Editing a minibinder against an FMN-binding protein

The binder covered a mixed surface of strands and loops on an FMN-binding protein from Gammaproteobacteria. Tryptophan, leucine, isoleucine and proline side chains offered nonpolar packing there, among acidic and basic groups. All structures and outcomes here were computed, so experiments might show different effects on binding.

Target sequence: MFYSTFFTLLASALPAMAVTYMEPATFIAGSFTEEPAAQVVWLGKEEQQVAKEILGHPYQGLRVRYWTSGDKTAWILDEIGKEKPITTGIVVSDTGVERVTILAFRESRGGEVRHPFFTAQFAGVSLDDNLRLNESIDGISGATMSVSAVSNVTRLALYLHSKVRRSGQYAASR

Starting binder, 71 residues: MEEIPEELAEKARELAKEAAEKGFRFYPTISGNLILIDKKNGDYNDYYKLDLELLKQLGIDVEELIKKLSQ

A model of the two together, with the target as the first chain:
């Protein structure tokens, strides 16, 4: 793969500390019983405003790719923990979060967010009317920024799920 | 393949051009995004998510962009 070869050559100029725990294809295949459809959602003014409220900073991206089958969507989202991006996979259904999986982590501290004692807490969680999770999530001492990053992209995925489910259902019925 | 709104296409081109000029710290991620960071004091001041597939669809040479960021 050209991208992988190019990245390897450039990695000699970058910290060699990034760890990929699960490839996107593996995450997506494991998230659906039937082959999902790849889709995008464009973030207009309304979506950008909500994303900013959720993240505490502008999203600064134009669209988000997702995968869908039935009432389920899967999201792969990047968010800075302390200094570097955490890549998180989130599966959402109409009943809430199904699964949170850390796909890649690039820092020396905070990787504890990968463990099931943290990620399993999101199962069954949804957003309330104030864009907050409807359940408390116990944090991890020494990993506050990573906990926040993962929690916030999970909130973003829940928001985007409800957005595309409403629009997609109406668009598909035409 | 979806149609790209012209306003967003122009914004994507502007972000890619700015990225090549400013020399931000960058991370191509497995999500398909290029994350650009200008983080001078430990706070998020500016970071951007450039969708690499969108840039390719717009005719931007993603490999050349990454090469310039690595200089």
């Amino acid at each position: 793969m050209f991208y992988s070869t190019f990245f390897t050559l450039l990695a000699s100029a970058l910290p060699a500390m990034a760890v990929t725990y699960m490839e996107p294809a593996t995450f997506i295949a494991g998230s659906f019983t039937e082959e999902p459809a790849a889709q995008v959602v464009w973030l207009g003014k309304e979506e950008q405003q909500v994303a900013k409220e959720i993240l505490g900073h502008p999203y600064q991206g134009l669209r988000v790719r997702y995968w869908t089958s039935g009432d389920k969507t899967a999201w792969i989202l990047d968010e800075i923990g302390k200094e570097k991006p955490i890549t998180t996979g989130i599966v959402v259904s109409d009943t809430g979060v199904e699964r949170v999986t850390i796909l890649a982590f690039r820092e020396s501290r905070g990787g504890e967010v990968r463990h099931p004692f943290f990620t399993a807490q999101f199962a069954g969680v949804s957003l309330d009317d104030n864009l907050r999770l409807n359940e408390s999530i116990d944090g991890i001492s020494g990993a506050t920024m990573s906990v926040s990053a993962v929690s916030n992209v999970t909130r973003l995925a829940l928001y985007l799920h409800s957005k595309v489910r409403r629009s997609g259902q109406y668009a598909a019925s035409r | 393949m979806e149609e790209i709104p012209e306003e967003l296409a122009e914004k994507a081109r502007e972000l890619a051009k700015e990225a090549a000029e400013k020399g931000f710290r960058f991370y191509p991620t497995i999500s398909g995004n290029l994350i650009l960071i200008d983080k001078k004091n430990g706070d998020y001041n500016d970071y951007y998510k450039l969708d690499l597939e969108l840039l390719k669809q717009l005719g931007i040479d993603v490999e050349e962009l990454i090469k310039k960021l690595s200089q």

In the starting model, binder I4, P5, L8 and L54 gathered around target W42, and binder D51 formed a salt bridge with target R63. Binder T29 and S31 hydrogen-bonded to target D78, while I30 between them lay against target P24, T87 and L103. Binder I37, Y44 and Y47 covered target I80. This design served as the first lead.

1. The Y48I variant, edited in the binder's third strand, was predicted to perform far worse against the target than the current lead. Y48 had rested against target Q60, and with isoleucine the binder could not be placed reliably. A β-branched, purely nonpolar side chain may have suited this position poorly.

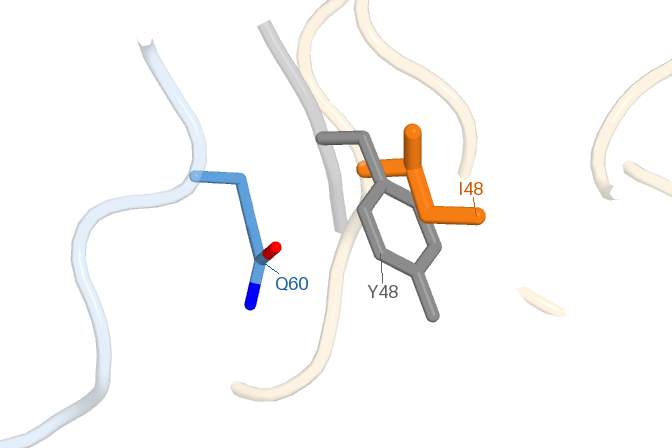
Y48I beside target Q60, with the old side chain in gray, the new one in orange and the target in blue. The close-ups each come from a single predicted structure, whose polar contacts are dashed; a bond that most other predictions lack is treated as absent in the text.

2. The predicted effect of I66V on binding, judged against the current lead, was a reduction. I66 sat in the binder's third helix without a stable target contact, yet the variant had no dependable bound arrangement. The contacts did not explain this, although losing a methyl group might have loosened the binder's own packing.

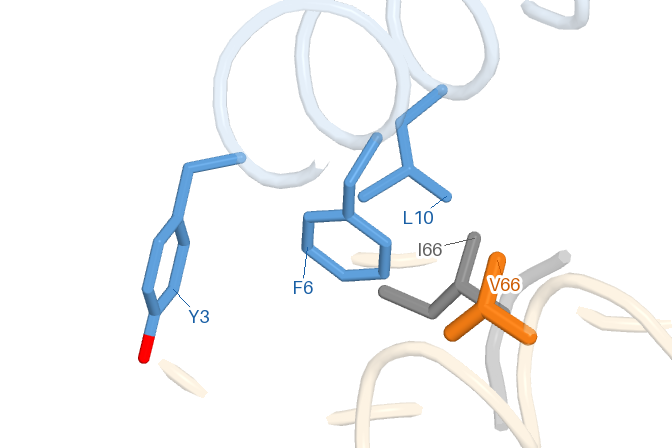
I66V, shown with target Y3, F6 and L10.

3. When Y47W was introduced into a loop of the current lead, predicted binding held steady. Tryptophan still lay on target I80 but gave up the tyrosine's hydrogen bonds to target H57 and E79 and its packing on H57. New contacts elsewhere, including binder Y44 against target H57, may have compensated. The edit was not kept.

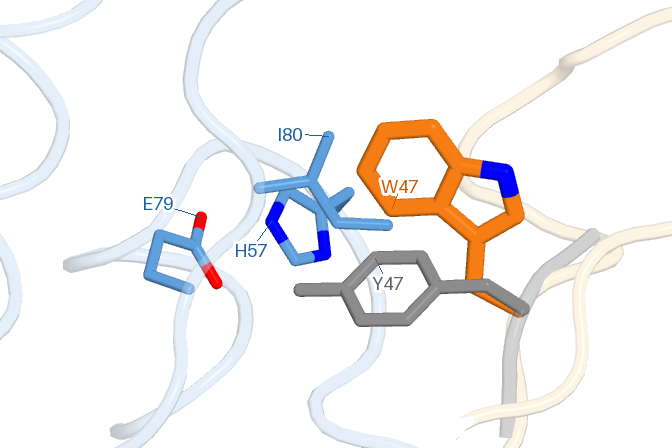
Y47W near target H57, E79 and I80.

4. The Y48K variant performed far worse than the current lead in the prediction. A flexible, positively charged chain replaced the ring that had leaned on target Q60, and no convincing complex emerged. Loss of the ring, the added charge or both could have been responsible.

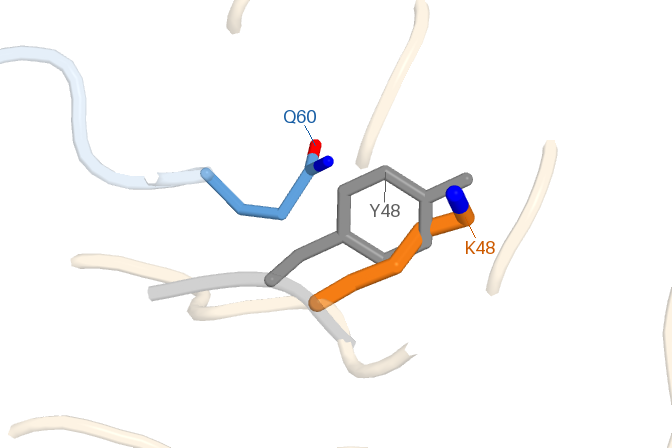
Y48K alongside target Q60.

5. The effect of K39F on modelled binding was a reduction from the current lead. This binder loop lysine had only grazed target E83, but with phenylalanine the binder's placement became uncertain. Trading a charge near an acidic residue for a hydrophobic ring was a plausible cost, though so faint a contact was thin evidence.

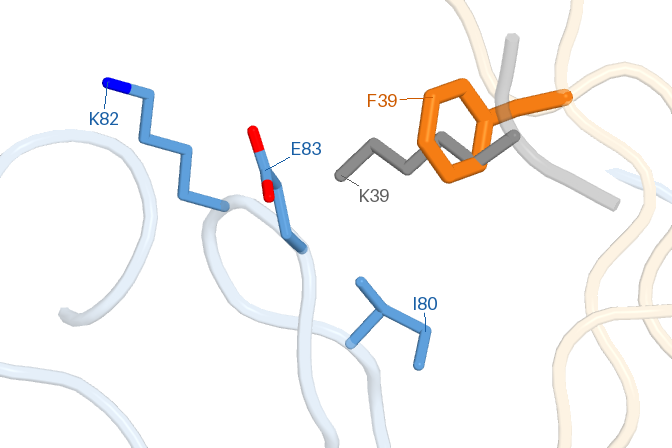
K39F with target I80, K82 and E83.

6. When Y48N was introduced into the current lead, computed binding held steady. Asparagine only brushed target Q60. Next door, binder K49 lost its backbone hydrogen bond with Q60 and gained a bond to the backbone of target D78. The ring at position 48 was evidently dispensable, so the earlier losses probably reflected features of isoleucine and lysine themselves. The lead kept Y48.

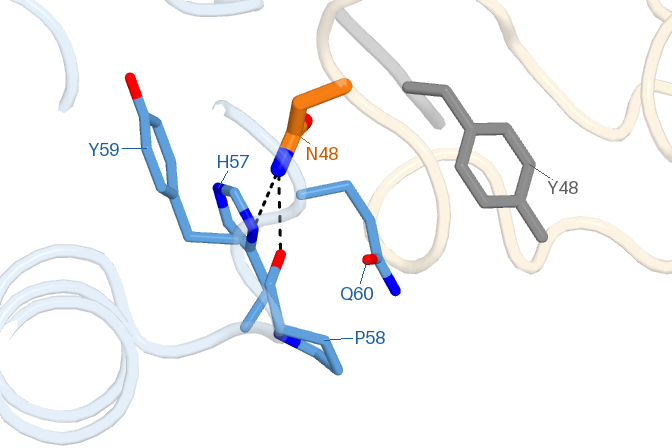
Y48N beside target H57, P58, Y59 and Q60.

7. The S31A/K49L variant was predicted to perform better than the current lead. In the binder loop, A31 gave up serine's hydrogen bond to target D78 and settled against target I76. In the third strand, L49 lay on target Y59 and G61, without the lysine's hydrogen bonds to the target backbone. Binder I30 also reached target A104, while binder I35 left target D78. Both edits exchanged polar bonds for nonpolar packing, which may have suited these patches, but neither was tested alone. The pair was carried forward.

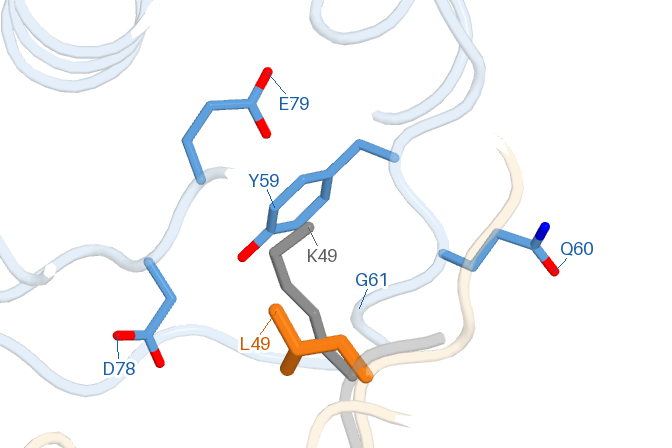
K49L among target Y59, Q60, G61, D78 and E79.

8. The predicted effect of I30Y/Y47M, both in binder loops, was a large reduction in binding relative to the current lead. Y30 touched target F7 and P24 but lost isoleucine's contacts with target T87, L103 and A104. M47 lay along target D78, E79 and I80 without the hydrogen bond to E79. The binder shifted, and its L54 and Q57 let go of target R63. Tyrosine may have been too bulky for the isoleucine's niche, though the two edits could not be separated.

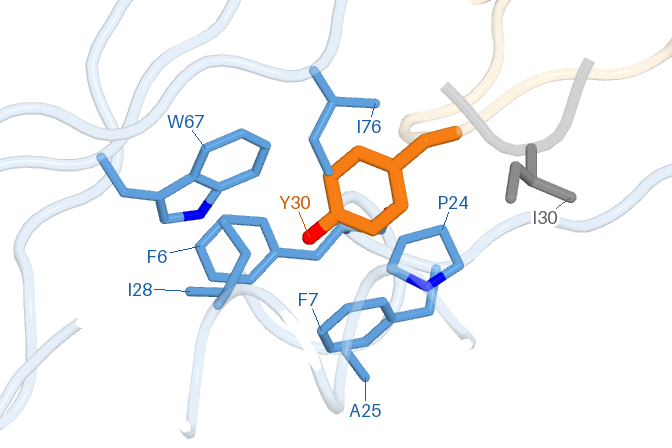
I30Y with target residues including F7, P24 and I76.

9. When T29Q/L49D was introduced into the current lead, predicted binding declined sharply. In the binder's first strand, T29 had hydrogen-bonded to target D78 and fitted against target P85 and R106, while binder L49 had covered target Y59 and G61. The variant gave no trustworthy complex. A longer side chain at 29 could have spoiled the hydrogen bond, and a carboxylate at 49 could have been costly to bury.

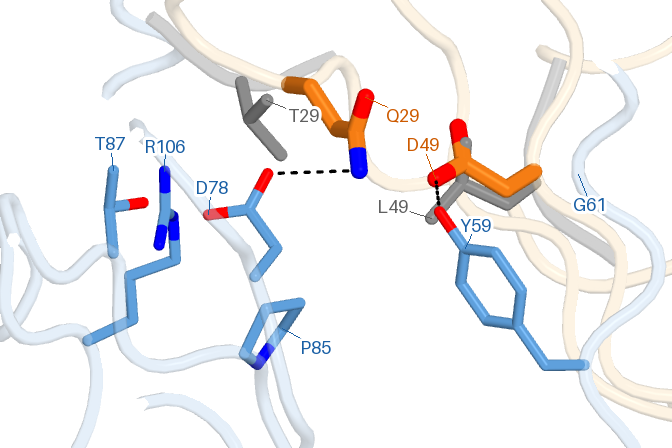
T29Q and L49D with target Y59, G61, D78, P85, T87 and R106.

10. The L8Y variant, edited in the binder's first helix, was predicted to outperform the current lead. Tyrosine kept leucine's contacts with target W42 and L62, added target L43 and hydrogen-bonded to the backbone of target G44. A ring tipped with a hydroxyl seemed well matched to nonpolar side chains bordered by accessible backbone. Elsewhere, binder L15 met target L62, binder I35 returned to target D78, and binder R25 formed a salt bridge with target E83. This design became the lead.

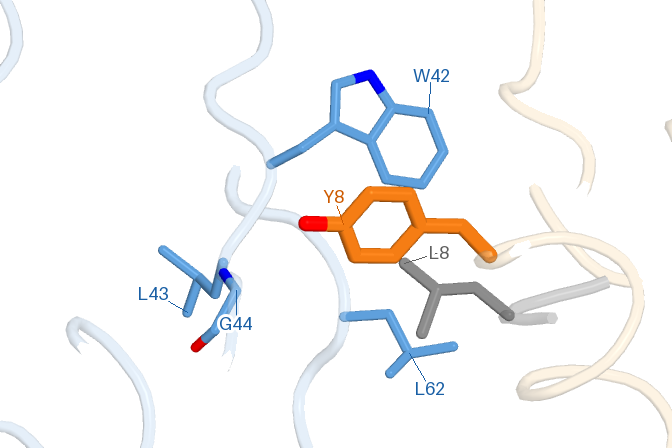
L8Y next to target W42, L43, G44 and L62.

11. The computed effect of Y44T on binding, judged against the current lead, was neutral. The binder's loop tyrosine had touched target H57 and I80, whereas threonine kept I80 and hydrogen-bonded to the backbone of target K82. That bond may have offset the smaller packing surface and the loss of binder R25's salt bridge. The edit was not adopted.

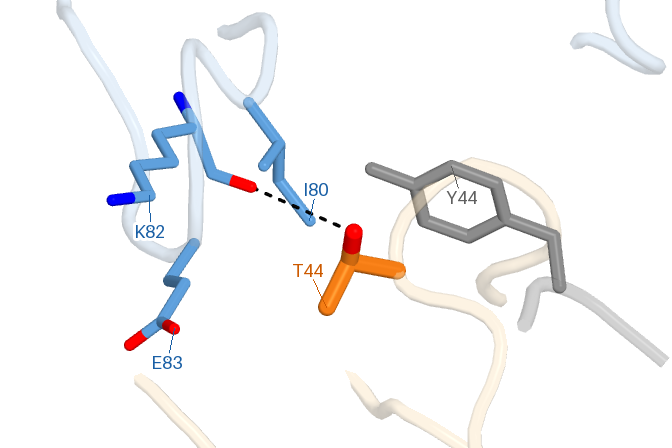
Y44T near target I80, K82 and E83, with the old binder laid onto the new pose.

12. When L15I was made in the first helix of the current lead, modelled binding held steady. Isoleucine lost leucine's contact with target L62 and found no lasting replacement, while binder D46 and L49 gained hydrogen bonds with target Q60. Packing from position 15 therefore appeared to matter little. The lead was unchanged.

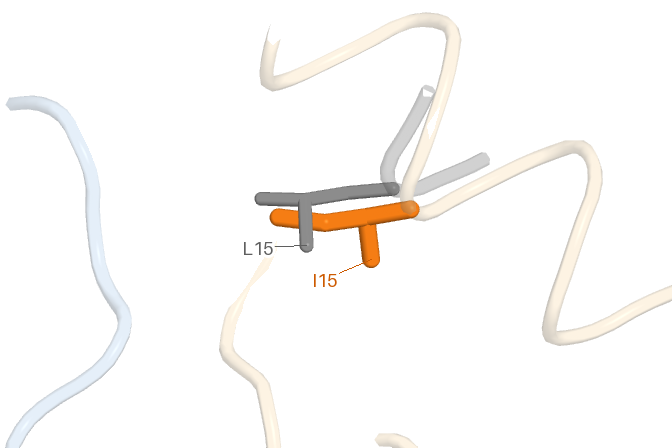
L15I, with the old binder laid onto the new pose and no target residue close enough to draw.

13. The Y8D variant was predicted to perform on par with the current lead. Aspartate still touched target W42 but lost target L43, L62 and the hydrogen bond to G44. Gains elsewhere, including binder N45 against target H57 and a bond from binder D46 to target Q60, may have balanced this. Y8 was retained.

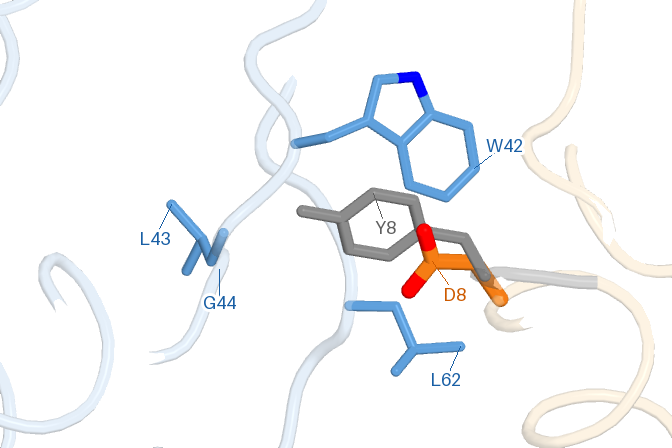
Y8D with target W42, L43, G44 and L62.

14. The effect of Y8K on predicted binding was neutral relative to the current lead. Lysine lay against target W42 and hydrogen-bonded to the backbone of target L43 instead of G44. Its hydrocarbon stem and polar tip may have partly imitated tyrosine. Y8 stayed in the lead, although a ring was apparently not required there.

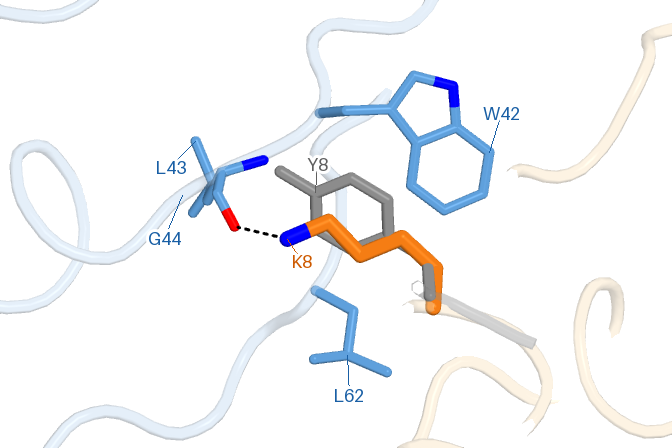
Y8K beside target W42, L43, G44 and L62.

15. When Y27R/I30M was introduced into the current lead, predicted binding declined. In the binder's first strand, R27 kept target P85 but lost the tyrosine's contacts with target K84 and R106. Binder M30 held target P24 and T87, exchanging L103 and A104 for T20, and binder N33 lost its hydrogen bond to target D78. Positive charge near basic target residues, a poorer fit at 30 or both may have been the cause.

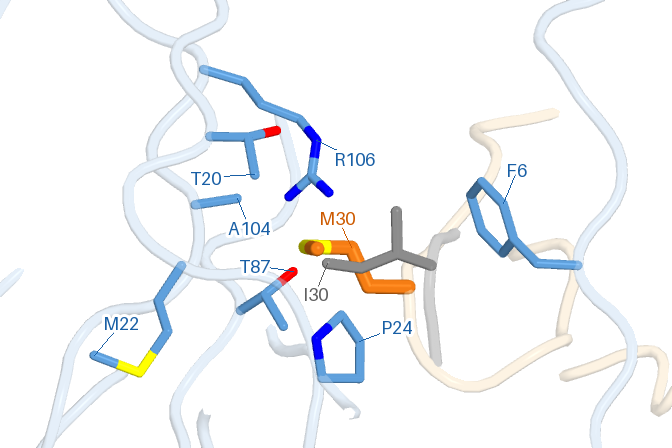
I30M with target residues including T20, P24, T87 and A104.

16. The modelled effect of P5S/D51Y on binding was a large reduction from the current lead. Binder P5, in the opening loop, had rested on target W42, and binder D51, in the third strand, had formed salt bridges with target R63 and R65. No reliable placement was found for the variant. It lacked both a rigid nonpolar contact and a complementary charge, and either loss could have dominated.

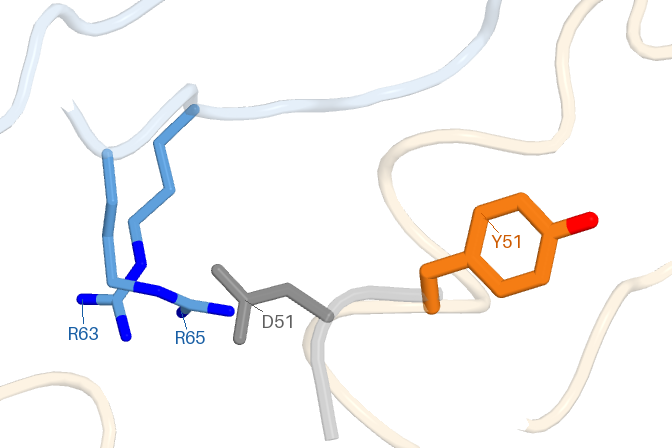
D51Y near target R63 and R65, with the variant laid onto the earlier design's pose.

17. The L15E variant was predicted to perform better against the target than the current lead. Leucine had touched target L62, whereas glutamate only skimmed target Q60 and L62. Farther away, binder Y44 gained a hydrogen bond to the backbone of target I80, and binder Y47 exchanged a bond from its own backbone to target Q60 for bonds to the backbone of target P58 and Q60. Glutamate's own contacts did not explain the gain, which may have come from a subtle reseating of the binder. The edit was carried forward.

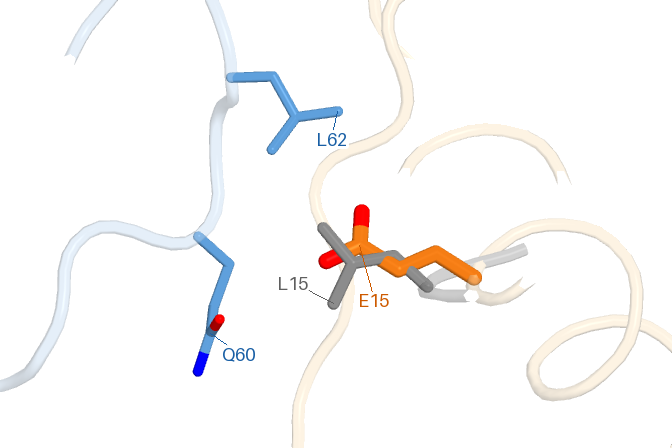
L15E alongside target Q60 and L62.

18. The predicted effect of Y27W on binding, judged against the current lead, was a reduction. Tryptophan stayed on target K84 and P85 but lost target R106, and the hydrogen bonds from binder Y44 and Y47 to the target backbone disappeared. The larger ring may have fitted less well and disturbed the seating of that binder loop.

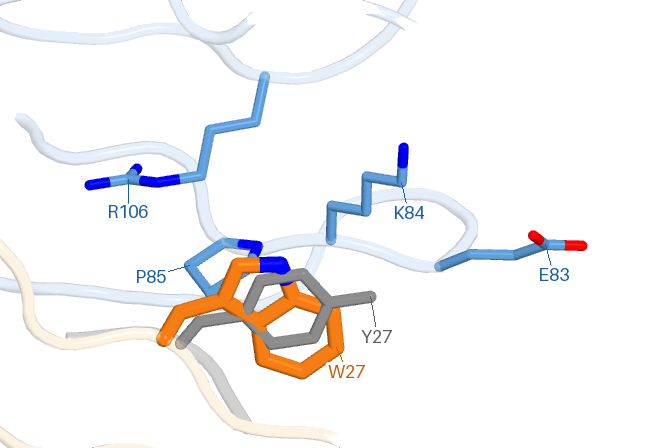
Y27W with target E83, K84, P85 and R106.

The best design overall was design 17, which carried L8Y/L15E/S31A/K49L. It was predicted to bind far better than the starting binder, and its interface was modelled with confidence.

Final binder: MEEIPEEYAEKAREEAKEAAEKGFRFYPTIAGNLILIDKKNGDYNDYYLLDLELLKQLGIDVEELIKKLSQ

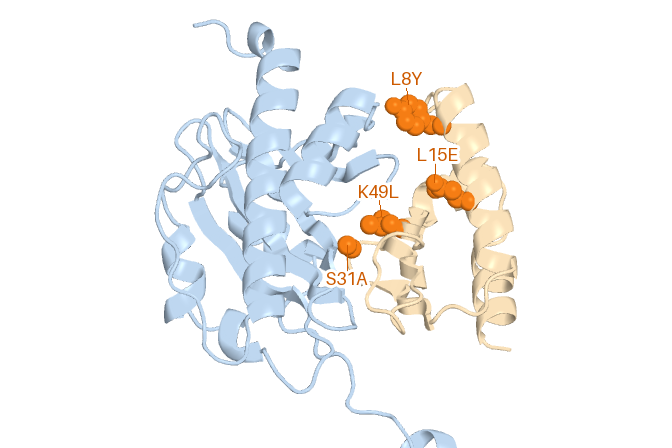
The whole final complex, with the target in pale blue, the binder in pale orange and the side chains that differ from the start as orange spheres.

Taken together, the predictions favored a binder that surrounded target W42 with I4, P5, L54 and residue 8. At position 8, tyrosine improved on leucine, and aspartate and lysine roughly matched tyrosine, which suggested a preference for a side chain that touched W42 while carrying a polar group. Glutamate was preferred to leucine at binder position 15, on the rim, and small A31 with nonpolar L49 was favored as a pair, facing target I76 and Y59 respectively.

The favored interface also kept binder Y27 across target K84, P85 and R106, binder T29 and N33 bonded to target D78, compact binder I30 against target P24, T87, L103 and A104, and acidic binder D51 opposite target R63 and R65. Support for keeping binder positions 5, 29, 30 and 51 came only from their contacts and from paired edits. Y44T, Y47W and Y48N were tolerated without gain. The predictions disfavored isoleucine or lysine at 48, tryptophan at 27, phenylalanine at 39 and valine at 66, as well as the pairs that replaced I30, put an acid at 49 or removed the acid at 51.